# Fitting a nanobody to a Nocardioides oxidase family protein

How can a binder cover greasy side chains without stranding the charged groups beside them? That is the problem on this pyridoxamine 5'-phosphate oxidase family protein from Nocardioides, where a helix and nearby strands mix leucine and tryptophan with acids and arginine.

Target sequence: MDRTDRGQLVDLPVEECWQLLTTAPVGRIAWSTTGGPVVVPVNFVVDGRTIKIRTAAYSAMVQKADVERVAFQVDRIDEATHTGWSVLARGRAEVRYGEREDEAGPQPWPRGPRSATVVIDVDEITGRWLNPSEH

Starting nanobody: QVQLQESGGGLVQPGGSLRLSCAASGRTFIILSMSWFRQAPGKEREFVATARFADGSTFYADSVQGRFTVSRDNAKNTVYLQMNSLKPEDTAVYYCAIRAVTRSGPPGEYWGQGTQVTVSS

Structure prediction before any mutation:
Amino acid sequence: MDRTDRGQLVDLPVEECWQLLTTAPVGRIAWSTTGGPVVVPVNFVVDGRTIKIRTAAYSAMVQKADVERVAFQVDRIDEATHTGWSVLARGRAEVRYGEREDEAGPQPWPRGPRSATVVIDVDEITGRWLNPSEH
Amino acid sequence: QVQLQESGGGLVQPGGSLRLSCAASGRTFIILSMSWFRQAPGKEREFVATARFADGSTFYADSVQGRFTVSRDNAKNTVYLQMNSLKPEDTAVYYCAIRAVTRSGPPGEYWGQGTQVTVSS
């Protein structure tokens, strides 16, 4: 069905944004470089108001240890109806090496001496409900 | 998949009250919000009220503020619209809609078939 989008993007409250993040397995972390912005897809876990990403210590993401502020985006959009949601979180990223079992986090990668966790302390989160079709 | 059934509509005199209910059934899902809309003949569907499940907040259209209250049954998946001090202008078909997500299916808005409310002498 070909329709002009007459729906409205609806801002989601903070609590819904956090709930929605728990329903999706993959997100995208973005940061700025002198060559422009970089975006990388990642698996993640939500822990309180933080987002945790386990990765290899040698990844480009970890090697940017001085990244002050990052964006993290997740969406789920149905291809047939274009209905769905998008959440954007922003905050300061910090890199931790190693793993502590008493902290909530992603399932560990295969064991190795050089793993890292990127922890995003989220200070801004916004979301939109997308509904381009209406009856 | 998800089915919504509104009930509780009917004919009522001005100043009267009605309580609408909306029951959701179907596959397991997470309800984010449940909203009431209404549509009078010849008019566009308009927002009435919303209950958000994550934080318990509620929102109302200006035209019903103070007269309508949305609430939720502790048994889950059922919400109510208490309509007091009804006016002829409230005459419409009232629709329940939910926003819901599942782990494996697409996110969606789901609508009931509506229940008629008529306010007249």
């Amino acid at each position: 069905m070909d329709r002009t989008d007459r729906g409205q993007l609806v801002d989601l409250p903070v609590e819904e944004c956090w709930q929605l993040l728990t329903t999706a397995p993959v997100g995208r972390i973005a940061w700025s470089t002198t060559g422009g912005p970089v975006v990388v897809p990642v698996n993640f876990v939500v822990d309180g108001r933080t987002i945790k990403i386990r990765t290899a210590a040698y990844s480009a993401m970890v090697q940017k240890a001085d990244v002050e502020r990052v964006a993290f985006q997740v969406d789920r959009i149905d291809e047939a109806t274009h209905t769905g949601w998008s959440v954007l979180a922003r905050g300061r990223a910090e890199v931790r090496y190693g793993e502590r079992e008493d902290e909530a986090g992603p399932q560990p990668w295969p064991r190795g001496p050089r793993s890292a966790t990127v922890v995003i302390d989220v200070d801004e989160i916004t979301g939109r409900w997308l509904n381009p079709s209406e009856h | 998949q998800v089915q919504l059934q509104e009930s509780g509509g009917g004919l009522v005199q001005p100043g009267g009250s009605l309580r609408l209910s909306c029951a959701a059934s179907g596959r397991t899902f997470i309800i984010l919000s449940m909203s009431w809309f209404r549509q009078a003949p010849g008019k566009e569907r308009e927002f009435v009220a919303t209950a958000r499940f994550a934080d318990g907040s509620t929102f109302y259209a200006d035209s019903v503020q103070g007269r309508f209250t949305v609430s939720r049954d502790n048994a889950k998946n059922t919400v109510y619209l208490q309509m007091n001090s009804l006016k002829p202008e409230d005459t419409a078909v009232y629709y329940c809609a939910i926003r819901a997500v599942t782990r494996s299916g697409p996110p969606g808005e789901y609508w009931g078939q509506g229940t008629q409310v008529t306010v007249s002498s």

At the outset, the binder's CDR1 loop rests Leu32 on target Leu20 and Trp129, CDR2 meets target Pro13, Glu15 and Glu16, and CDR3 lies across the strands. All structures and binding effects here are computed, not measured. Each step mutates the parent sequence, the best design so far.

## Step 1: Ile30 to Glu, Arg52 to Phe, Pro107 to Ile

Given these mutations, the nanobody is predicted to bind worse. Its Arg52 originally lies against target Pro13, and its Pro107 against target Arg76, Gly84, Trp85 and Trp129. The variant has no reliable pose to show what replaces those contacts.

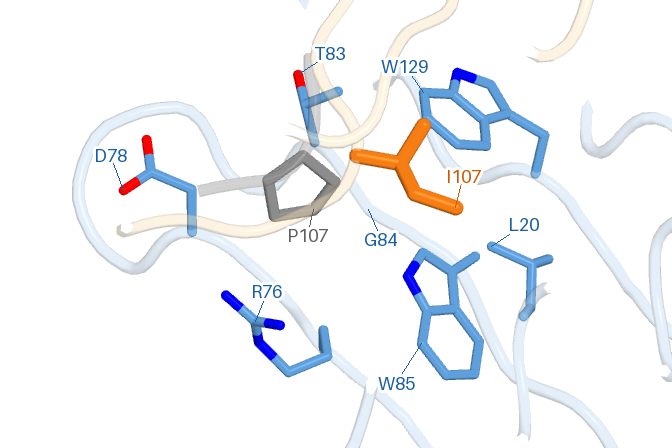
Binder Pro107 to Ile, old side chain gray and new orange, with target residues including Trp85 and Trp129 in blue. Here and below, any dashes link polar atoms that lie close in one sampled model; some don't hold up in repeat predictions, and the text doesn't count them.

## Step 2: Ile30 to Glu, Pro107 to Ile

Think of this pair as a large predicted downgrade. Binder Ile30 only grazes target Gln19 and Thr23. Glutamate there might be unwelcome near the acidic helix, but its effect cannot be separated from that of Ile107.

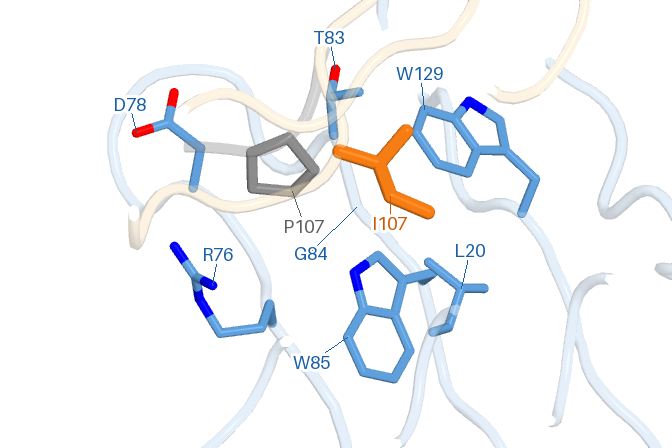
Pro107 to Ile beside target Arg76, Trp85 and Trp129.

## Step 3: Asp55 to Arg, Arg99 to Ser, Pro107 to Trp, Gly108 to Tyr

Modelled binding is severely impaired. Removing Asp55 should relieve repulsion from target Glu15, but the other three mutations all alter residues touching target Trp129, and two new aromatics may crowd it.

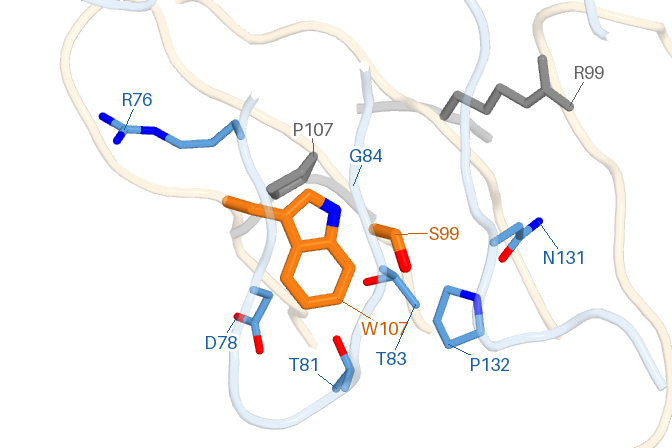
Pro107 to Trp and Arg99 to Ser, with target Arg76, Thr83 and Asn131.

## Step 4: Arg103 to Gly, Pro106 to Arg, Pro107 to Val

If these mutations are made, binding is expected to be far poorer. Binder Pro106 sits on target Asp78. Arginine could in principle pair with that acid, but losing both prolines may loosen CDR3.

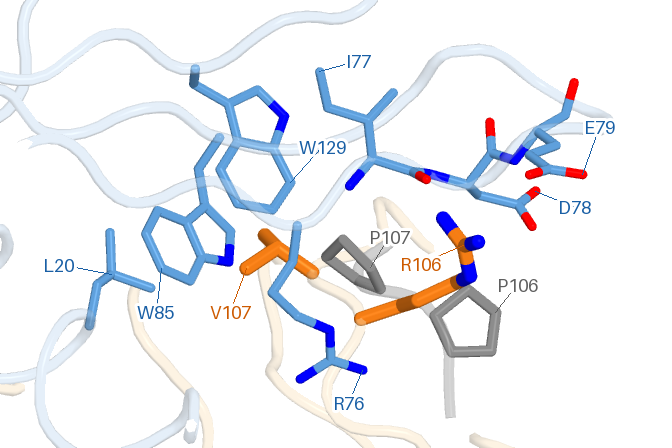
Pro107 to Val and Pro106 to Arg near target Arg76, Asp78 and Trp85.

## Step 5: Leu32 to Tyr, Arg52 to His, Gly108 to Trp

The prediction here is a much worse binder. Leu32 fits against target Leu20 and Trp129, while Gly108 skims target Thr83 and Trp129. Large rings may not fit, though no dependable pose confirms this.

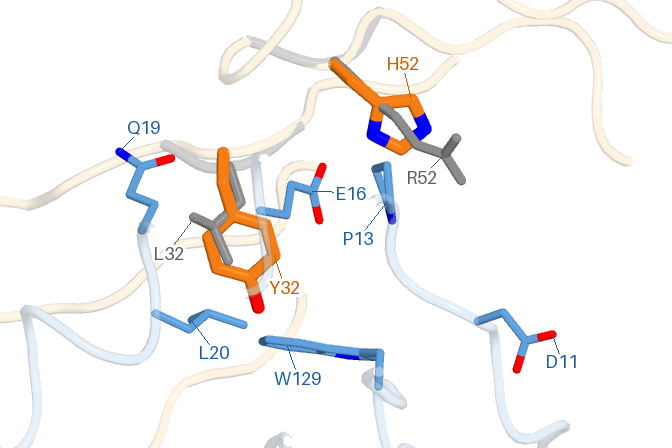
Leu32 to Tyr and Arg52 to His, with target Pro13, Leu20 and Trp129.

## Step 6: Arg52 to Lys, Thr102 to Gly, Arg103 to Lys, Pro107 to Leu

With these changes, the nanobody is expected to bind far worse. Its Thr102 and Arg103 only brush target Arg76. Charge is conserved, so added loop flexibility or the lost proline packing are plausible causes.

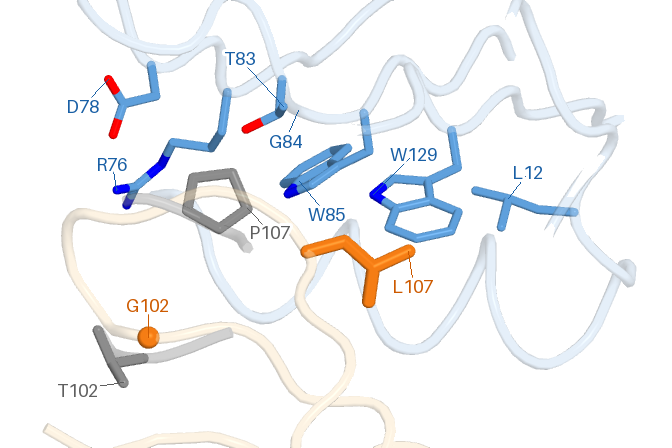
Pro107 to Leu and Thr102 to Gly, with target Leu12, Arg76 and Trp85.

## Step 7: Val101 to Ile, Arg103 to Gln, Pro106 to Phe, Gly108 to Lys

This set amounts to a steep downgrade in computed binding. Binder Val101 lightly touches target Leu20, Thr23 and Trp85. Three side chains grow around the retained Pro107, perhaps unseating it.

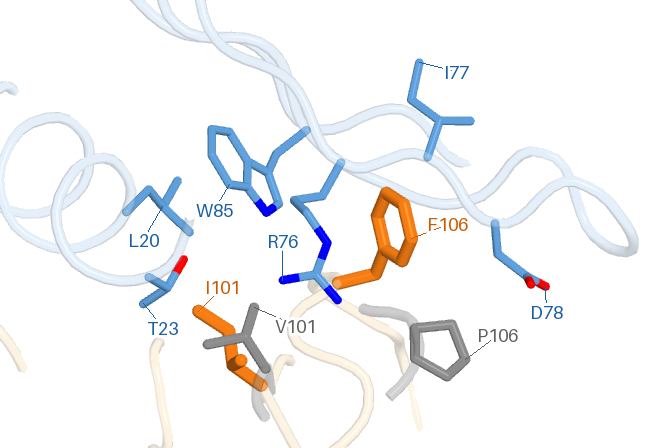
Pro106 to Phe and Val101 to Ile near target Leu20, Asp78 and Trp85.

## Step 8: Ile30 to Val, Ser33 to Ile, Asp55 to Lys

Predicted binding is badly impaired. Lysine ought to suit target Glu15 better than aspartate does, and binder Ser33 has no steady partner to lose, so the contacts leave this unexplained.

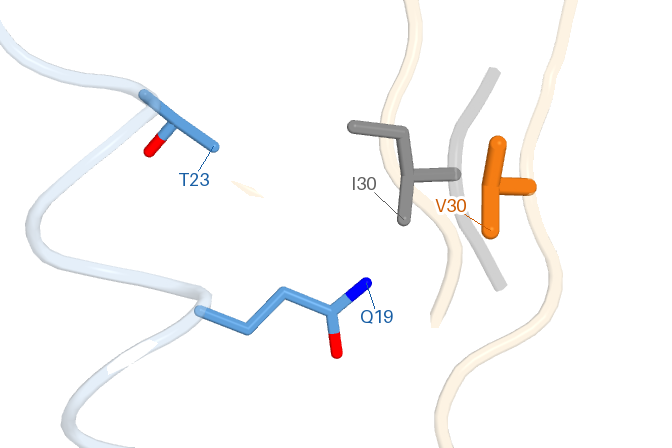
Ile30 to Val beside target Gln19 and Thr23.

## Step 9: Ile30 to Glu, Arg52 to Phe

Make this pair, and computed binding is far poorer. Adding an acid and removing a base leaves the binder more negative, plausibly a liability opposite target Glu15 and Glu16. The starting design remains the parent sequence.

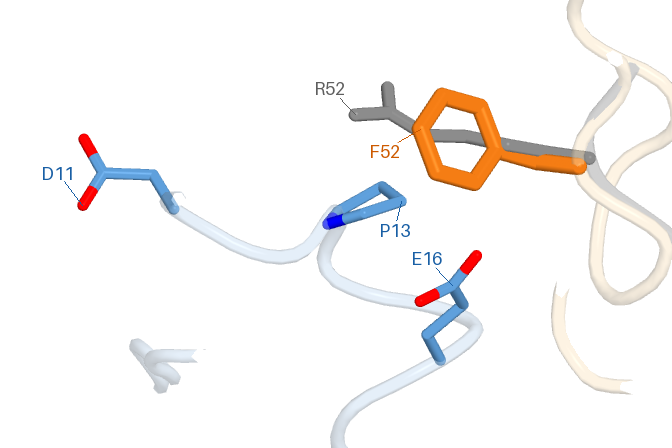
Arg52 to Phe near target Asp11, Pro13 and Glu16.

## Step 10: Arg52 to Phe, Phe53 to Trp, Ala54 to Leu, Pro107 to Ile

The prediction is a better binder, and all four mutations enter the parent sequence. The pose shifts. Phe52 keeps the contact with target Pro13 and extends across Glu15 and Glu16. Leu54 leaves those acids for target Trp18 and Gln19, hydrogen bonding to the latter through backbone, while Trp53 just reaches the same glutamine.

Binder Ile107 retains both target tryptophans and exchanges Arg76 and Gly84 for Leu12 and Leu20, fitting company for a branched hydrocarbon. Binder Ile31 and Ser33 gain hydrogen bonds to target Gln19 and Glu16 respectively, while Gly105 loses its bond to target Arg76.

Phe52 and Ile107 also appear in step 1, so context matters: the difference may be the absence of Glu30, the new residues at 53 and 54, or both.

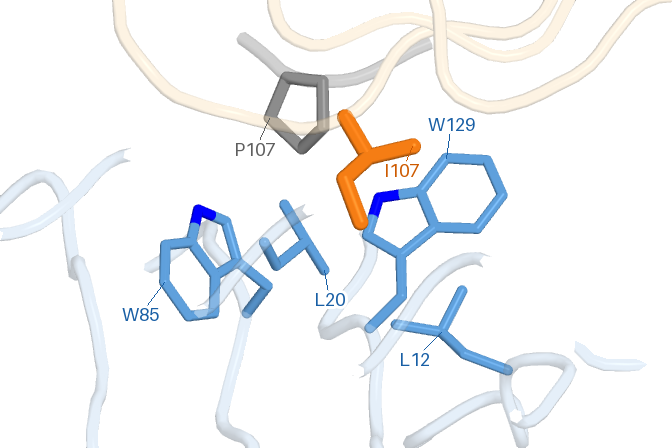
Pro107 to Ile among target Leu12, Leu20, Trp85 and Trp129.

## Step 11: Phe52 to Arg, Pro106 to Gly, Ile107 to Pro

Given these mutations, the nanobody is predicted to bind far worse. Two reversions remove side chains covering the target's helix and hydrophobic patch, and glycine replaces a proline now resting on target Thr83. Any of these could contribute.

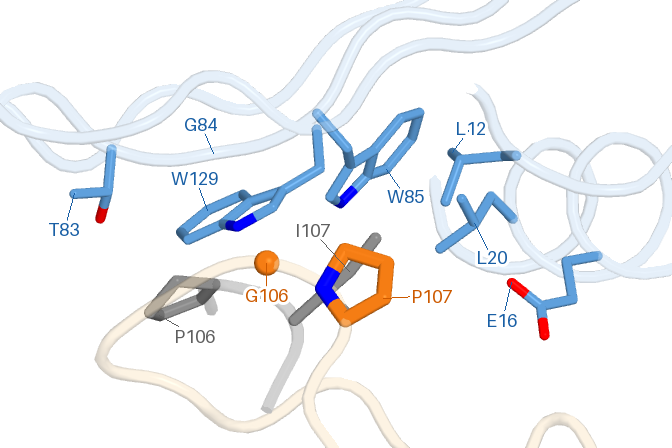
Ile107 to Pro and Pro106 to Gly, with target Thr83, Trp85 and Trp129.

## Step 12: Phe52 to Arg, Thr102 to Asp, Pro106 to Gly

Consider this a large predicted downgrade, even with Ile107 retained. Binder Thr102 has no consistent contact, so suspicion falls on the two mutations shared with step 11, though neither is isolated.

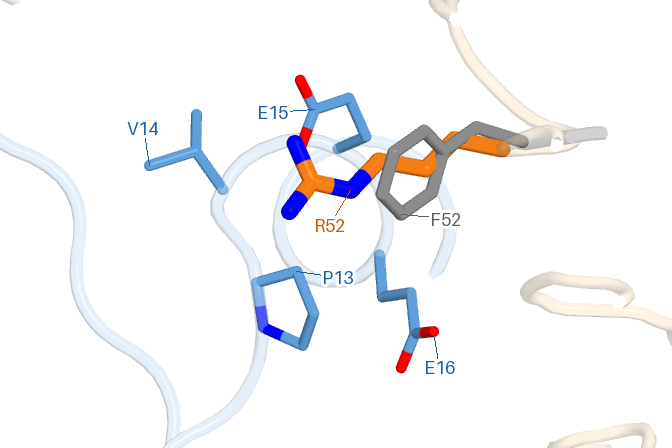
Phe52 to Arg beside target Pro13, Glu15 and Glu16.

## Step 13: Arg103 to Leu, Glu109 to Tyr

Modelled binding is sharply impaired. Binder Glu109 leans on target Trp129, whereas Arg103 hardly reaches target Arg76. Tyrosine may fit poorly by the tryptophan, but the variant cannot be placed reliably.

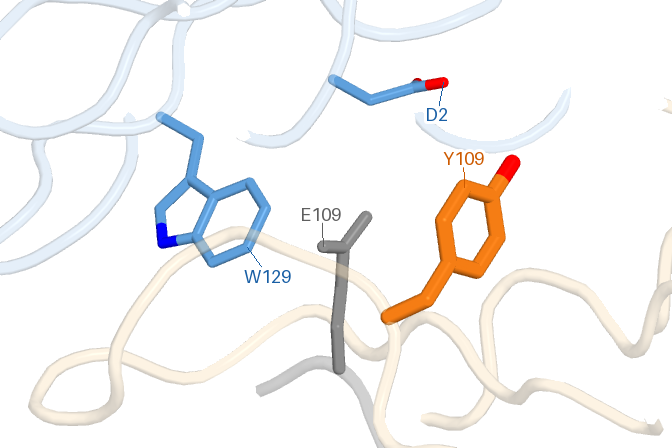
Glu109 to Tyr, with target Asp2 and Trp129.

## Step 14: Ile31 to Val, Leu32 to Ile, Ser33 to Asn

If these mutations are made, binding is expected to be much poorer. This CDR1 stretch hydrogen bonds to target Gln19 and Glu16 and covers Leu20. The fit may be too close even for conservative changes in length or branching.

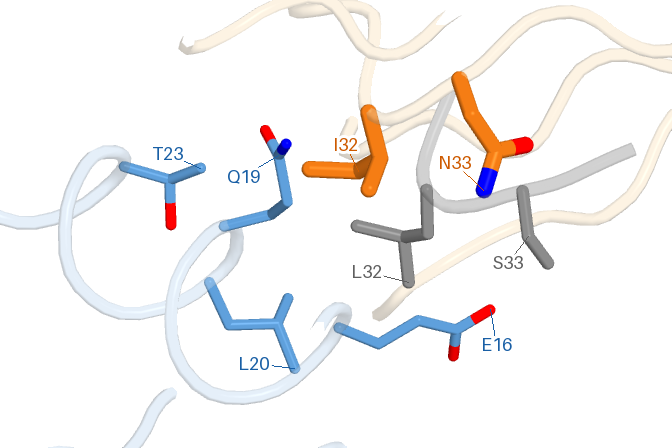
Leu32 to Ile and Ser33 to Asn by target Glu16, Gln19 and Leu20.

## Step 15: Asp55 to Arg, Pro106 to Ser

This reads as a better predicted binder, and becomes the parent sequence. Where Asp55 has no steady partner, Arg55 hydrogen bonds to the backbone of target Gly48, despite the like charge of nearby Arg49. Ser106 turns packing on target Thr83 into a hydrogen bond. Binder Ser104 and Gly105 gain backbone hydrogen bonds to target Arg76 and Trp85 respectively, perhaps because the loop settles differently without proline. Either mutation could carry the gain.

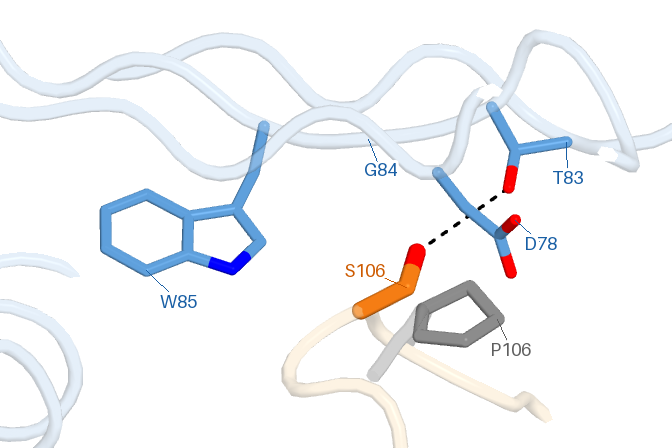
Pro106 to Ser near target Asp78, Thr83 and Trp85.

## Step 16: Thr102 to Ile, Ser106 to Leu, Gly108 to Arg

With these mutations, the nanobody is expected to bind better, and all three are kept. Leu106 trades the hydrogen bond to target Thr83 for packing along Arg76 and Asp78. Arg108 reaches target Pro132, where glycine has no steady contact. Binder position 102 stays without a partner, so broader packing by the other two is the likelier explanation.

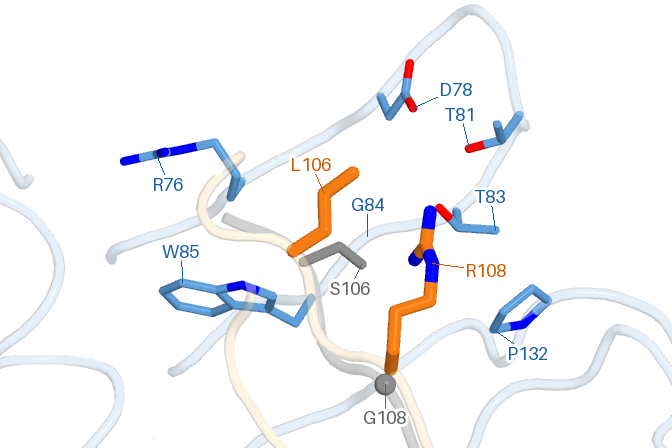
Ser106 to Leu and Gly108 to Arg, with target Arg76, Asp78 and Pro132.

## What this target wants

Step 16 gives the best design, predicted to bind far better than the start, with a confidently modelled interface.

Final sequence: QVQLQESGGGLVQPGGSLRLSCAASGRTFIILSMSWFRQAPGKEREFVATAFWLRGSTFYADSVQGRFTVSRDNAKNTVYLQMNSLKPEDTAVYYCAIRAVIRSGLIREYWGQGTQVTVSS

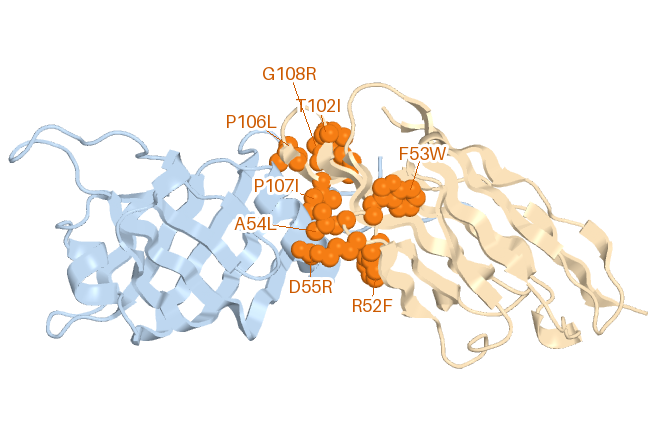
The final complex, target pale blue and binder pale orange, with side chains that differ from the start as orange spheres.

Along the helix, the predictions favor an aromatic at binder 52 over target Pro13, Glu15 and Glu16, leucines at binder 32 and 54 around target Gln19, and polar partners for target Glu16: a hydrogen bond from Ser33 and a salt bridge from Arg99. A long donor at binder 55 reaches target Gly48.

On the strands, they favor a branched hydrophobe at binder 107 against the target's leucines and tryptophans, flanked by packing from Leu106, Arg108 and Glu109 and backbone hydrogen bonds from Ser104 and Gly105.

They disfavor combinations that put glutamate at binder 30 or glycine at 106, or that reshape residues 31 to 33. Since every mutation arrives in company, these preferences apply to sets of residues within a particular pose.